The target was an ester cyclase.

Target sequence: MSIGTTDNETVVRRDIEEVWSSDGDLNAIDDTVTDDFVYHTSMMEINGPAEYREMAEETRKMFSDFDMDIEDVISSDDEVVVRYTMRGTNTGGMMGKEPTNERIEMTGIIIDRLEDGKIRERYENADELGMLVQLGVIELPPEMREIEE

Starting minibinder: LKELFKELKELFKLLEKAKQGSPKAIVELFYQIEVFNRKLIVEMAIKVDAKEEKKKKKLRKKFVKFQKKVRKHFFN

Structure prediction before any mutation:
């Protein structure tokens, strides 16, 4: 059953602002994604609103004051593409390691396909290796630490 | 699509190397995961017939299996 008209870009922006901000309201998920939502990342596949909420909750446990800055948005038909920068401070640790208390930065791109004014499917590619290095989860070999711009 | 199945097989092999603990192999593993994810996004954006959609679903299921193995070893 179709939901009334909704600007797809507005729905995606609201999802990002509420879900991927430490102060956001996760109840927005009920309004922004479909029941059969699938979110594909390099490390996992998230199926449905409940798993999506859990992912956001885990992120909030690892990082304080995090948010996702929208750098560019391009929309056409039922697709919305976002280029973003995510920033946060690792105050909650990760994978059994002590919190680093370092502020991290991760850039990425998402492609959302919407159905009836809600996000049905999301594909994401982000600099997850860079984030893991910043967090000290992955150590670069010495020869790789000399990288210039 | 056929090349992605081959590349995923190579990712499984790289995971086994990375499990041995070499920092270089671990960095290479996570780098190649991001590369594969990027190629998968492009492949999934292409509209195809039902037969090819079935193959895409199979590829995604195999990648999810791979992702679970990575998380189990490195994030558990």

Nothing was measured in the laboratory: all structures and binding effects were computed.

## Candidate 1

The first replacement, E34->Q in the binder's second helix, left the ranking essentially unchanged. The glutamate had hydrogen-bonded to the backbone of target E128 and L129 while sitting near the like charge of target D127. Glutamine kept those bonds, along with a backbone hydrogen bond to target N125, and rested against D127. Removing the charge was apparently not enough to help, and the starting design remained the running best.

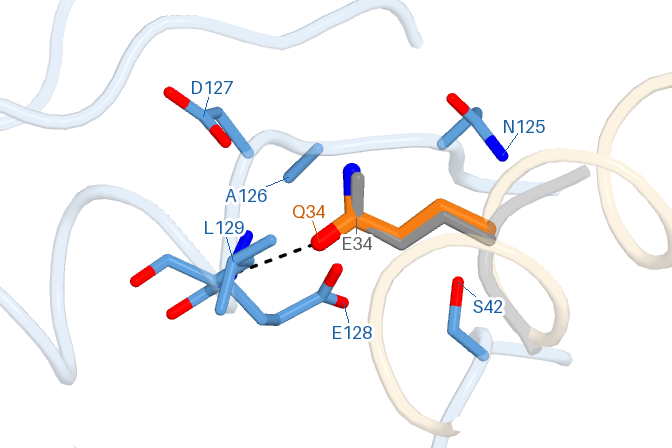
Binder E34->Q, with the old side chain gray, the new one orange, and target S42 and N125 through L129 blue. The close-ups each come from a single predicted structure, whose polar contacts are dashed; a bond that most other predictions lack is treated as absent in the text.

## Candidate 2

Together, Y31->F, R38->K and F75->G ranked far lower and were discarded. Binder Y31 had only grazed target L129, whereas R38 had leaned on target N125, and F75, in the third helix, had covered target M43 and M95. The candidate could not be placed reliably on the target. Stripping an aromatic ring from those methionines was a plausible cost, though the three effects could not be separated.

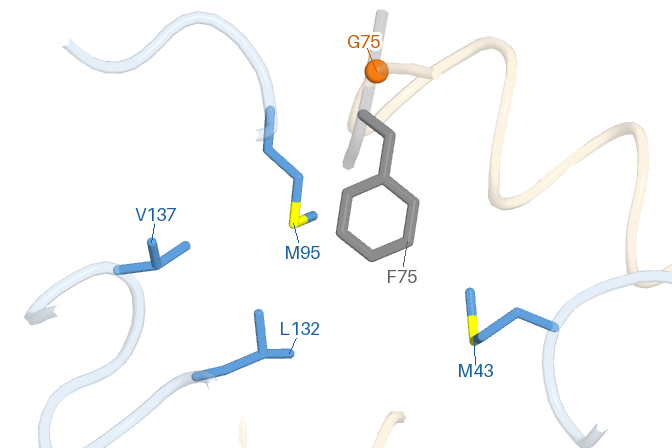
Binder F75->G beside target M43, M95, L132 and V137.

## Candidate 3

The combination of N37->K, I41->L and F74->I was predicted to diminish binding sharply. In the binder's second helix, N37 had touched target S42 and hydrogen-bonded to the backbone of E124, while binder I41 lay along the target strand from Y123 to N125. Binder F74 had no consistent partner. No convincing complex emerged, perhaps because the fit along that strand was disturbed, and the replacements were dropped.

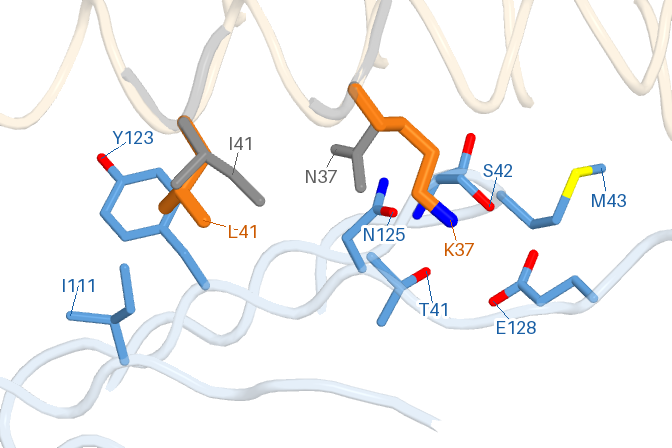
Binder N37->K and I41->L, overlaid on the earlier pose near target S42, I111, Y123 and N125.

## Candidate 4

On its own, F63->T in the third helix ranked lower and was not kept. The phenylalanine had only brushed target T41 and S42, yet with threonine the binder's placement became uncertain. Such faint contacts did not explain the loss, although the large ring may have supported the binder's own fold.

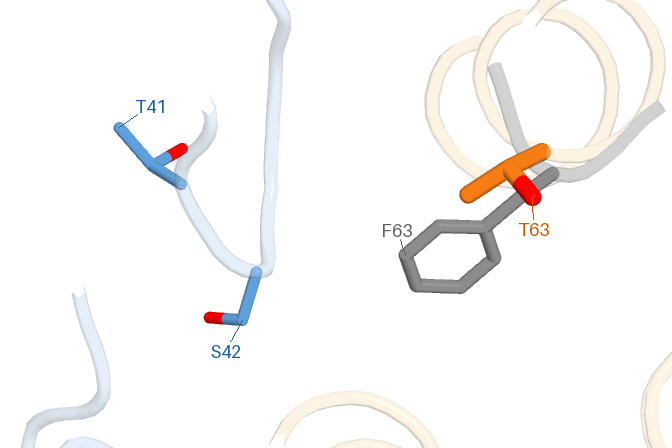
Binder F63->T next to target T41 and S42.

## Candidate 5

For N37->M alone, the predicted effect was strongly negative. Methionine's side chain could not reproduce the asparagine's hydrogen bond to the backbone of target E124, and no dependable binding arrangement was found. This suggested that a short polar group suited the space beside target S42 better than a longer, greasy one. The binder kept N37.

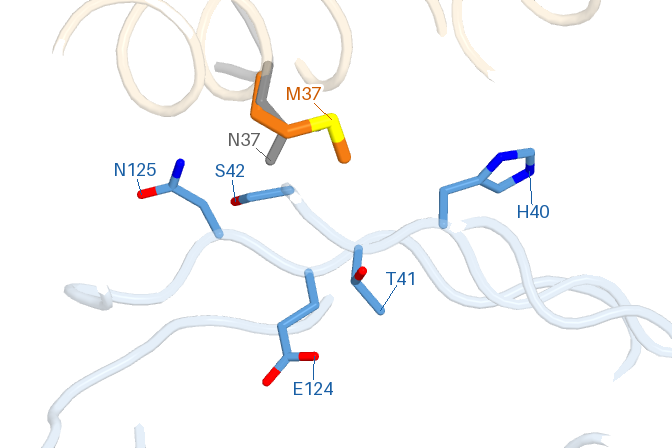
Binder N37->M among target H40, T41, S42, E124 and N125.

## Candidate 6

Pairing F63->Q with F75->E was computed to be highly unfavorable. The third helix lost one ring near target T41 and S42 and another against target M43 and M95, and the candidate had no well-defined position. A carboxylate was probably a poor partner for methionines, but losing binder F63 had already hurt on its own, so either replacement could have contributed. Neither was retained.

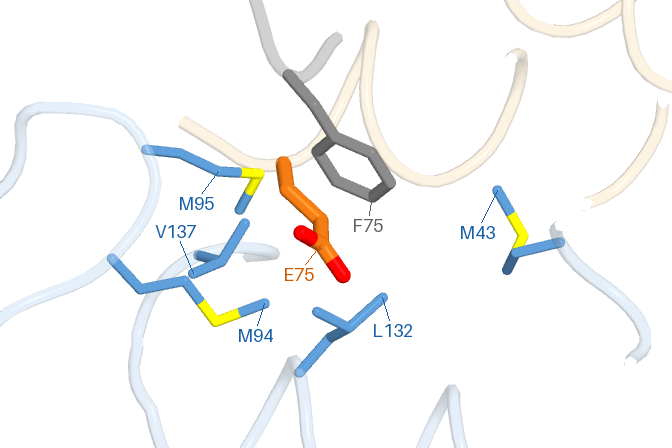
Binder F75->E, superimposed on the earlier pose near target M43, M94, M95, L132 and V137.

## Candidate 7

With R60->H in the third helix, the design ranked lower. Arginine had formed a salt bridge with target E121 and a hydrogen bond with target Y123. Histidine, shorter and mostly uncharged, presumably could not do the same, although the complex was too uncertain to show its contacts. The starting design was still the running best.

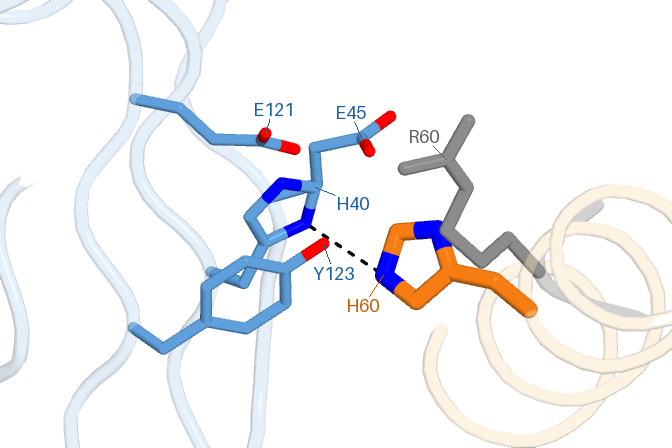
Binder R60->H with target H40, E45, E121 and Y123.

## Candidate 8

The replacement M44->S, late in the binder's second helix, was predicted to boost binding. Like methionine, serine sat against target Y123, but it added a backbone hydrogen bond with target R113. Elsewhere, binder R38 gained a hydrogen bond to target N125, while binder Q67 lost its packing against target S42. The smaller residue may have let the helix settle more comfortably against the target's strands. This candidate became the running best.

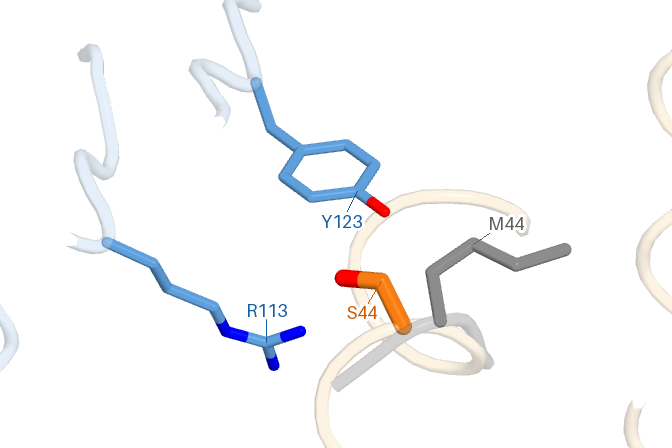
Binder M44->S beside target R113 and Y123.

## Candidate 9

Adding Y31->I, I41->Y and R71->I had a negative predicted effect. Binder position 31 still only skimmed target L129. The new tyrosine kept target Y123 but traded N125 for I111. Isoleucine at binder position 71 touched target M43 instead of M44 and lost arginine's hydrogen bond to the M43 backbone.

Binder E34 also shifted, giving up the backbone of target E128 and L129 for hydrogen bonds to S42 and N125, and binder S44 gained one to target R113. The new contacts apparently did not repay the losses, so the running best stood.

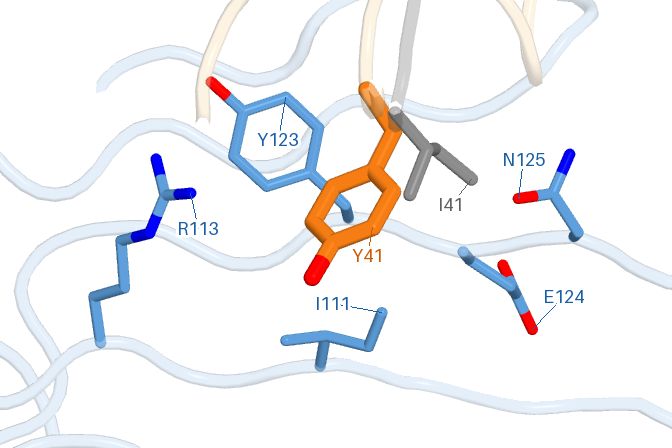
Binder I41->Y facing target I111, R113, Y123, E124 and N125.

## Candidate 10

A candidate carrying Q67->Y and R71->K ranked far lower and was set aside. Both original third-helix residues had gripped the backbone of a target loop, Q67 at target T41 and S42, and R71 at target M43. No trustworthy pose remained. Bulky tyrosine and shorter lysine may have failed to reproduce that hydrogen-bond geometry, even though lysine preserved the charge.

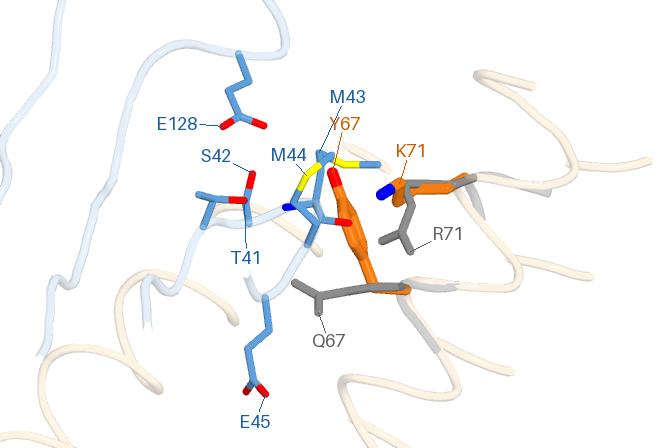
Binder Q67->Y and R71->K, overlaid on the earlier pose beside target T41 through E45.

## Candidate 11

Combining K24->V, E34->S and S44->M was predicted to diminish binding greatly. Binder K24 had scarcely reached target P141 and E143, but E34 had bonded to the backbone of target E128 and L129, and S44 had engaged target R113 and Y123. The new contacts could not be established. Restoring methionine undid an earlier gain, and serine at position 34 may have lacked reach. All three were rejected.

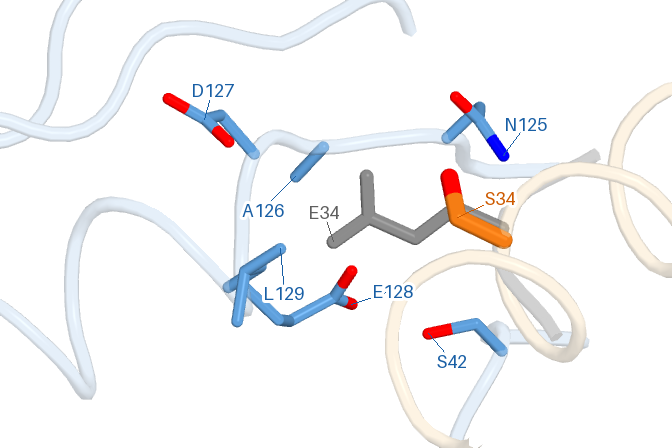
Binder E34->S near target S42 and N125 through L129.

## Candidate 12

The pair P23->Y and V64->N was computed to be very unfavorable. Early in the second helix, proline had rested on target P141; tyrosine instead lay against target E139 and bonded to its backbone. Binder position 64 still met target E45. Meanwhile, binder I26 lost target I138, binder F30 lost target L132, and binder R38 lost its hydrogen bond to target N125. Disrupted hydrophobic packing may have outweighed the new bond, and the pair was abandoned.

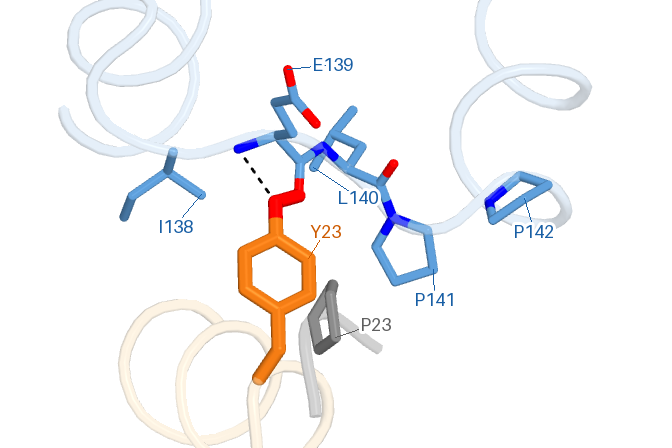
Binder P23->Y alongside target I138 through P142.

## Candidate 13

With E34->N and A45->L, both in the second helix, the design ranked higher. Asparagine kept the backbone hydrogen bond with target N125 and removed the like charge near D127. In place of bonds to the backbone of target E128 and L129, it bonded to N125, E128 and the backbone of A126.

Where alanine had hardly reached target R113, leucine nestled against target I111 and Y123, although binder R38 lost its hydrogen bond to target N125. Better polar geometry, added hydrophobic contact or both could have explained the gain. Both replacements joined S44 in the running best.

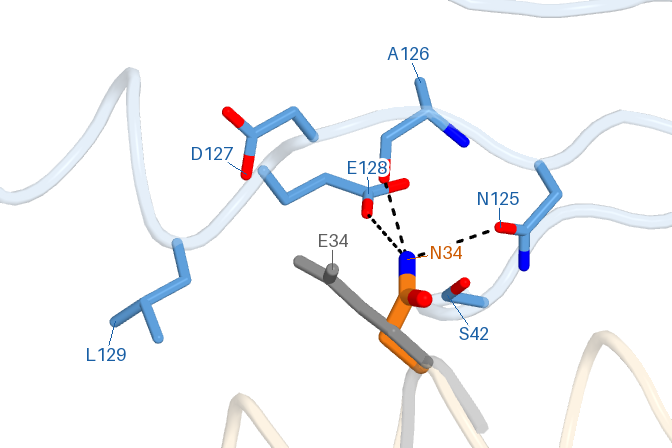
Binder E34->N with target S42, N125, A126, D127, E128 and L129.

## Candidate 14

The predicted effect of R60->S was negative. In the running best, arginine lay against target H40 and hydrogen-bonded to it, whereas serine merely grazed target E45. Binder L45 also lost target Y123. A new salt bridge from binder K24 to target E143 and a backbone bond between binder S44 and target R113 did not compensate. As with histidine, arginine's reach or charge seemed to be missed, so R60 stayed.

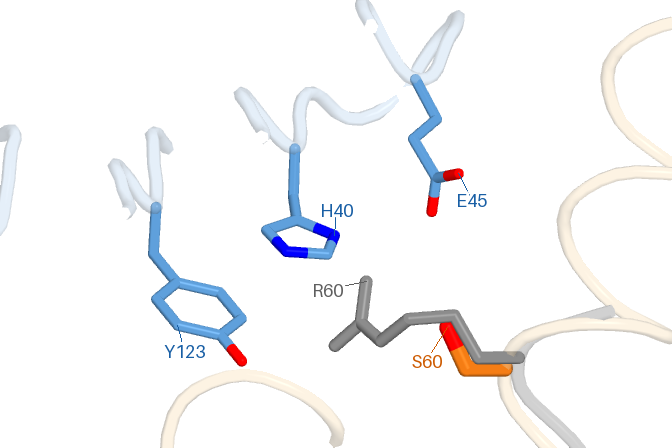
Binder R60->S near target H40, E45 and Y123.

## Candidate 15

Introducing P23->Q, K24->Y and E43->A made no appreciable difference to the ranking. Binder position 23 remained marginal near target E139, and binder position 43 had no lasting contact. Tyrosine engaged the target more fully than lysine had, lying against P141 and M144 and hydrogen-bonding to E143. Those added contacts did not explain the flat result, and the running best was unchanged.

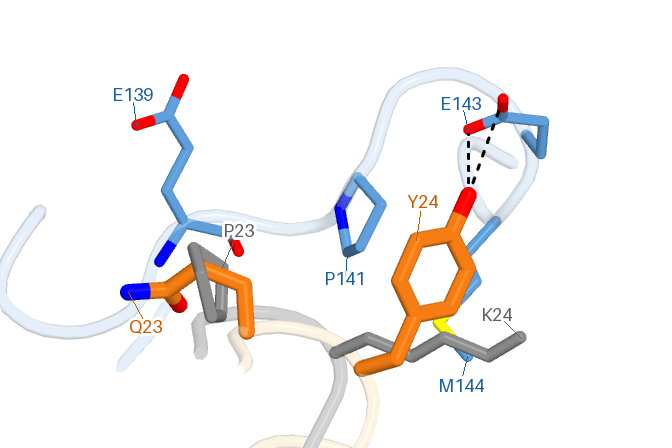
Binder K24->Y and P23->Q beside target E139, P141, E143 and M144.

## Candidate 16

The set K24->Y, L40->Y and I46->K was computed to be favorable and was carried forward. Binder Y24 again replaced lysine's glancing contacts with packing against target P141 and M144 and a hydrogen bond to E143. Binder position 40 went from no consistent contact to brushing target H40, while position 46, in a binder loop, still had no regular partner.

Elsewhere, binder L45 met target R113, binder F63 met target S42, and binder R60 exchanged its hydrogen bond to target H40 for a salt bridge with E45. Binder N34 and N37 lost hydrogen bonds to target E128 and S42, respectively. Since Y24 had also appeared in a neutral candidate, it could not be credited alone.

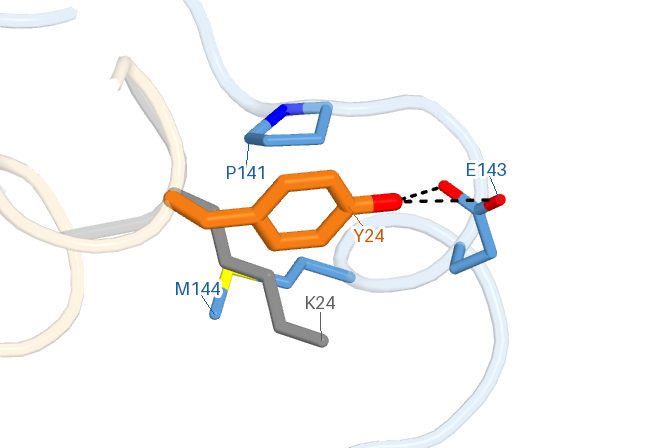
Binder K24->Y against target P141, E143 and M144.

## The overall best

Candidate 16 was the overall best, ranking far higher than the start with a confidently predicted interface. It carried K24->Y, E34->N, L40->Y, M44->S, A45->L and I46->K.

Final sequence: LKELFKELKELFKLLEKAKQGSPYAIVELFYQINVFNRKYIVESLKKVDAKEEKKKKKLRKKFVKFQKKVRKHFFN

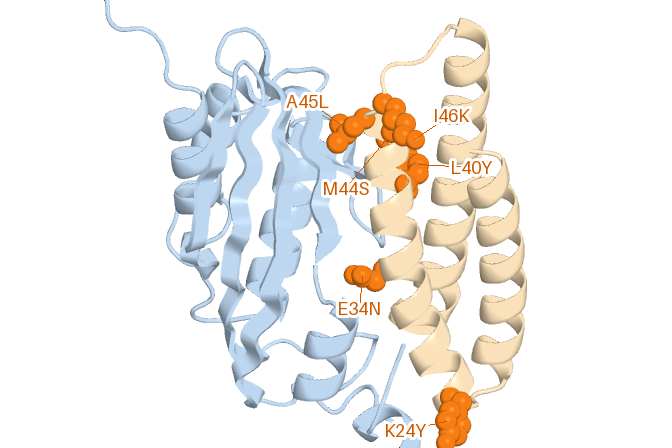
The whole final complex, with the target pale blue, the binder pale orange and side chains differing from the start as orange spheres.

The predictions favored hydrophobic cover from binder I26, V27, F30, I33, V70 and F75 over the target surface around M43, M95, L132, I138 and L140. Binder I41 and L45 supplied aliphatic packing around target Y123, beside which serine was preferred to methionine at binder position 44. Binder Y24 extended the interface toward target P141, though its separate value was unresolved.

They also favored polar side chains able to bond to the target's backbone: binder N34 to A126, binder N37 to E124, and binder Q67 and R71 to the loop from T41 to M43. Long, positive R60 and aromatic F63 on the binder each outranked their alternatives.

The clearest things to avoid were methionine at binder position 37, shorter residues at 60 and threonine at 63. More tentatively, because they were changed only in combinations, the predictions argued against removing the binder's F75 ring, disturbing I41, Q67 or R71, or gaining a peripheral hydrogen bond at the expense of hydrophobic packing.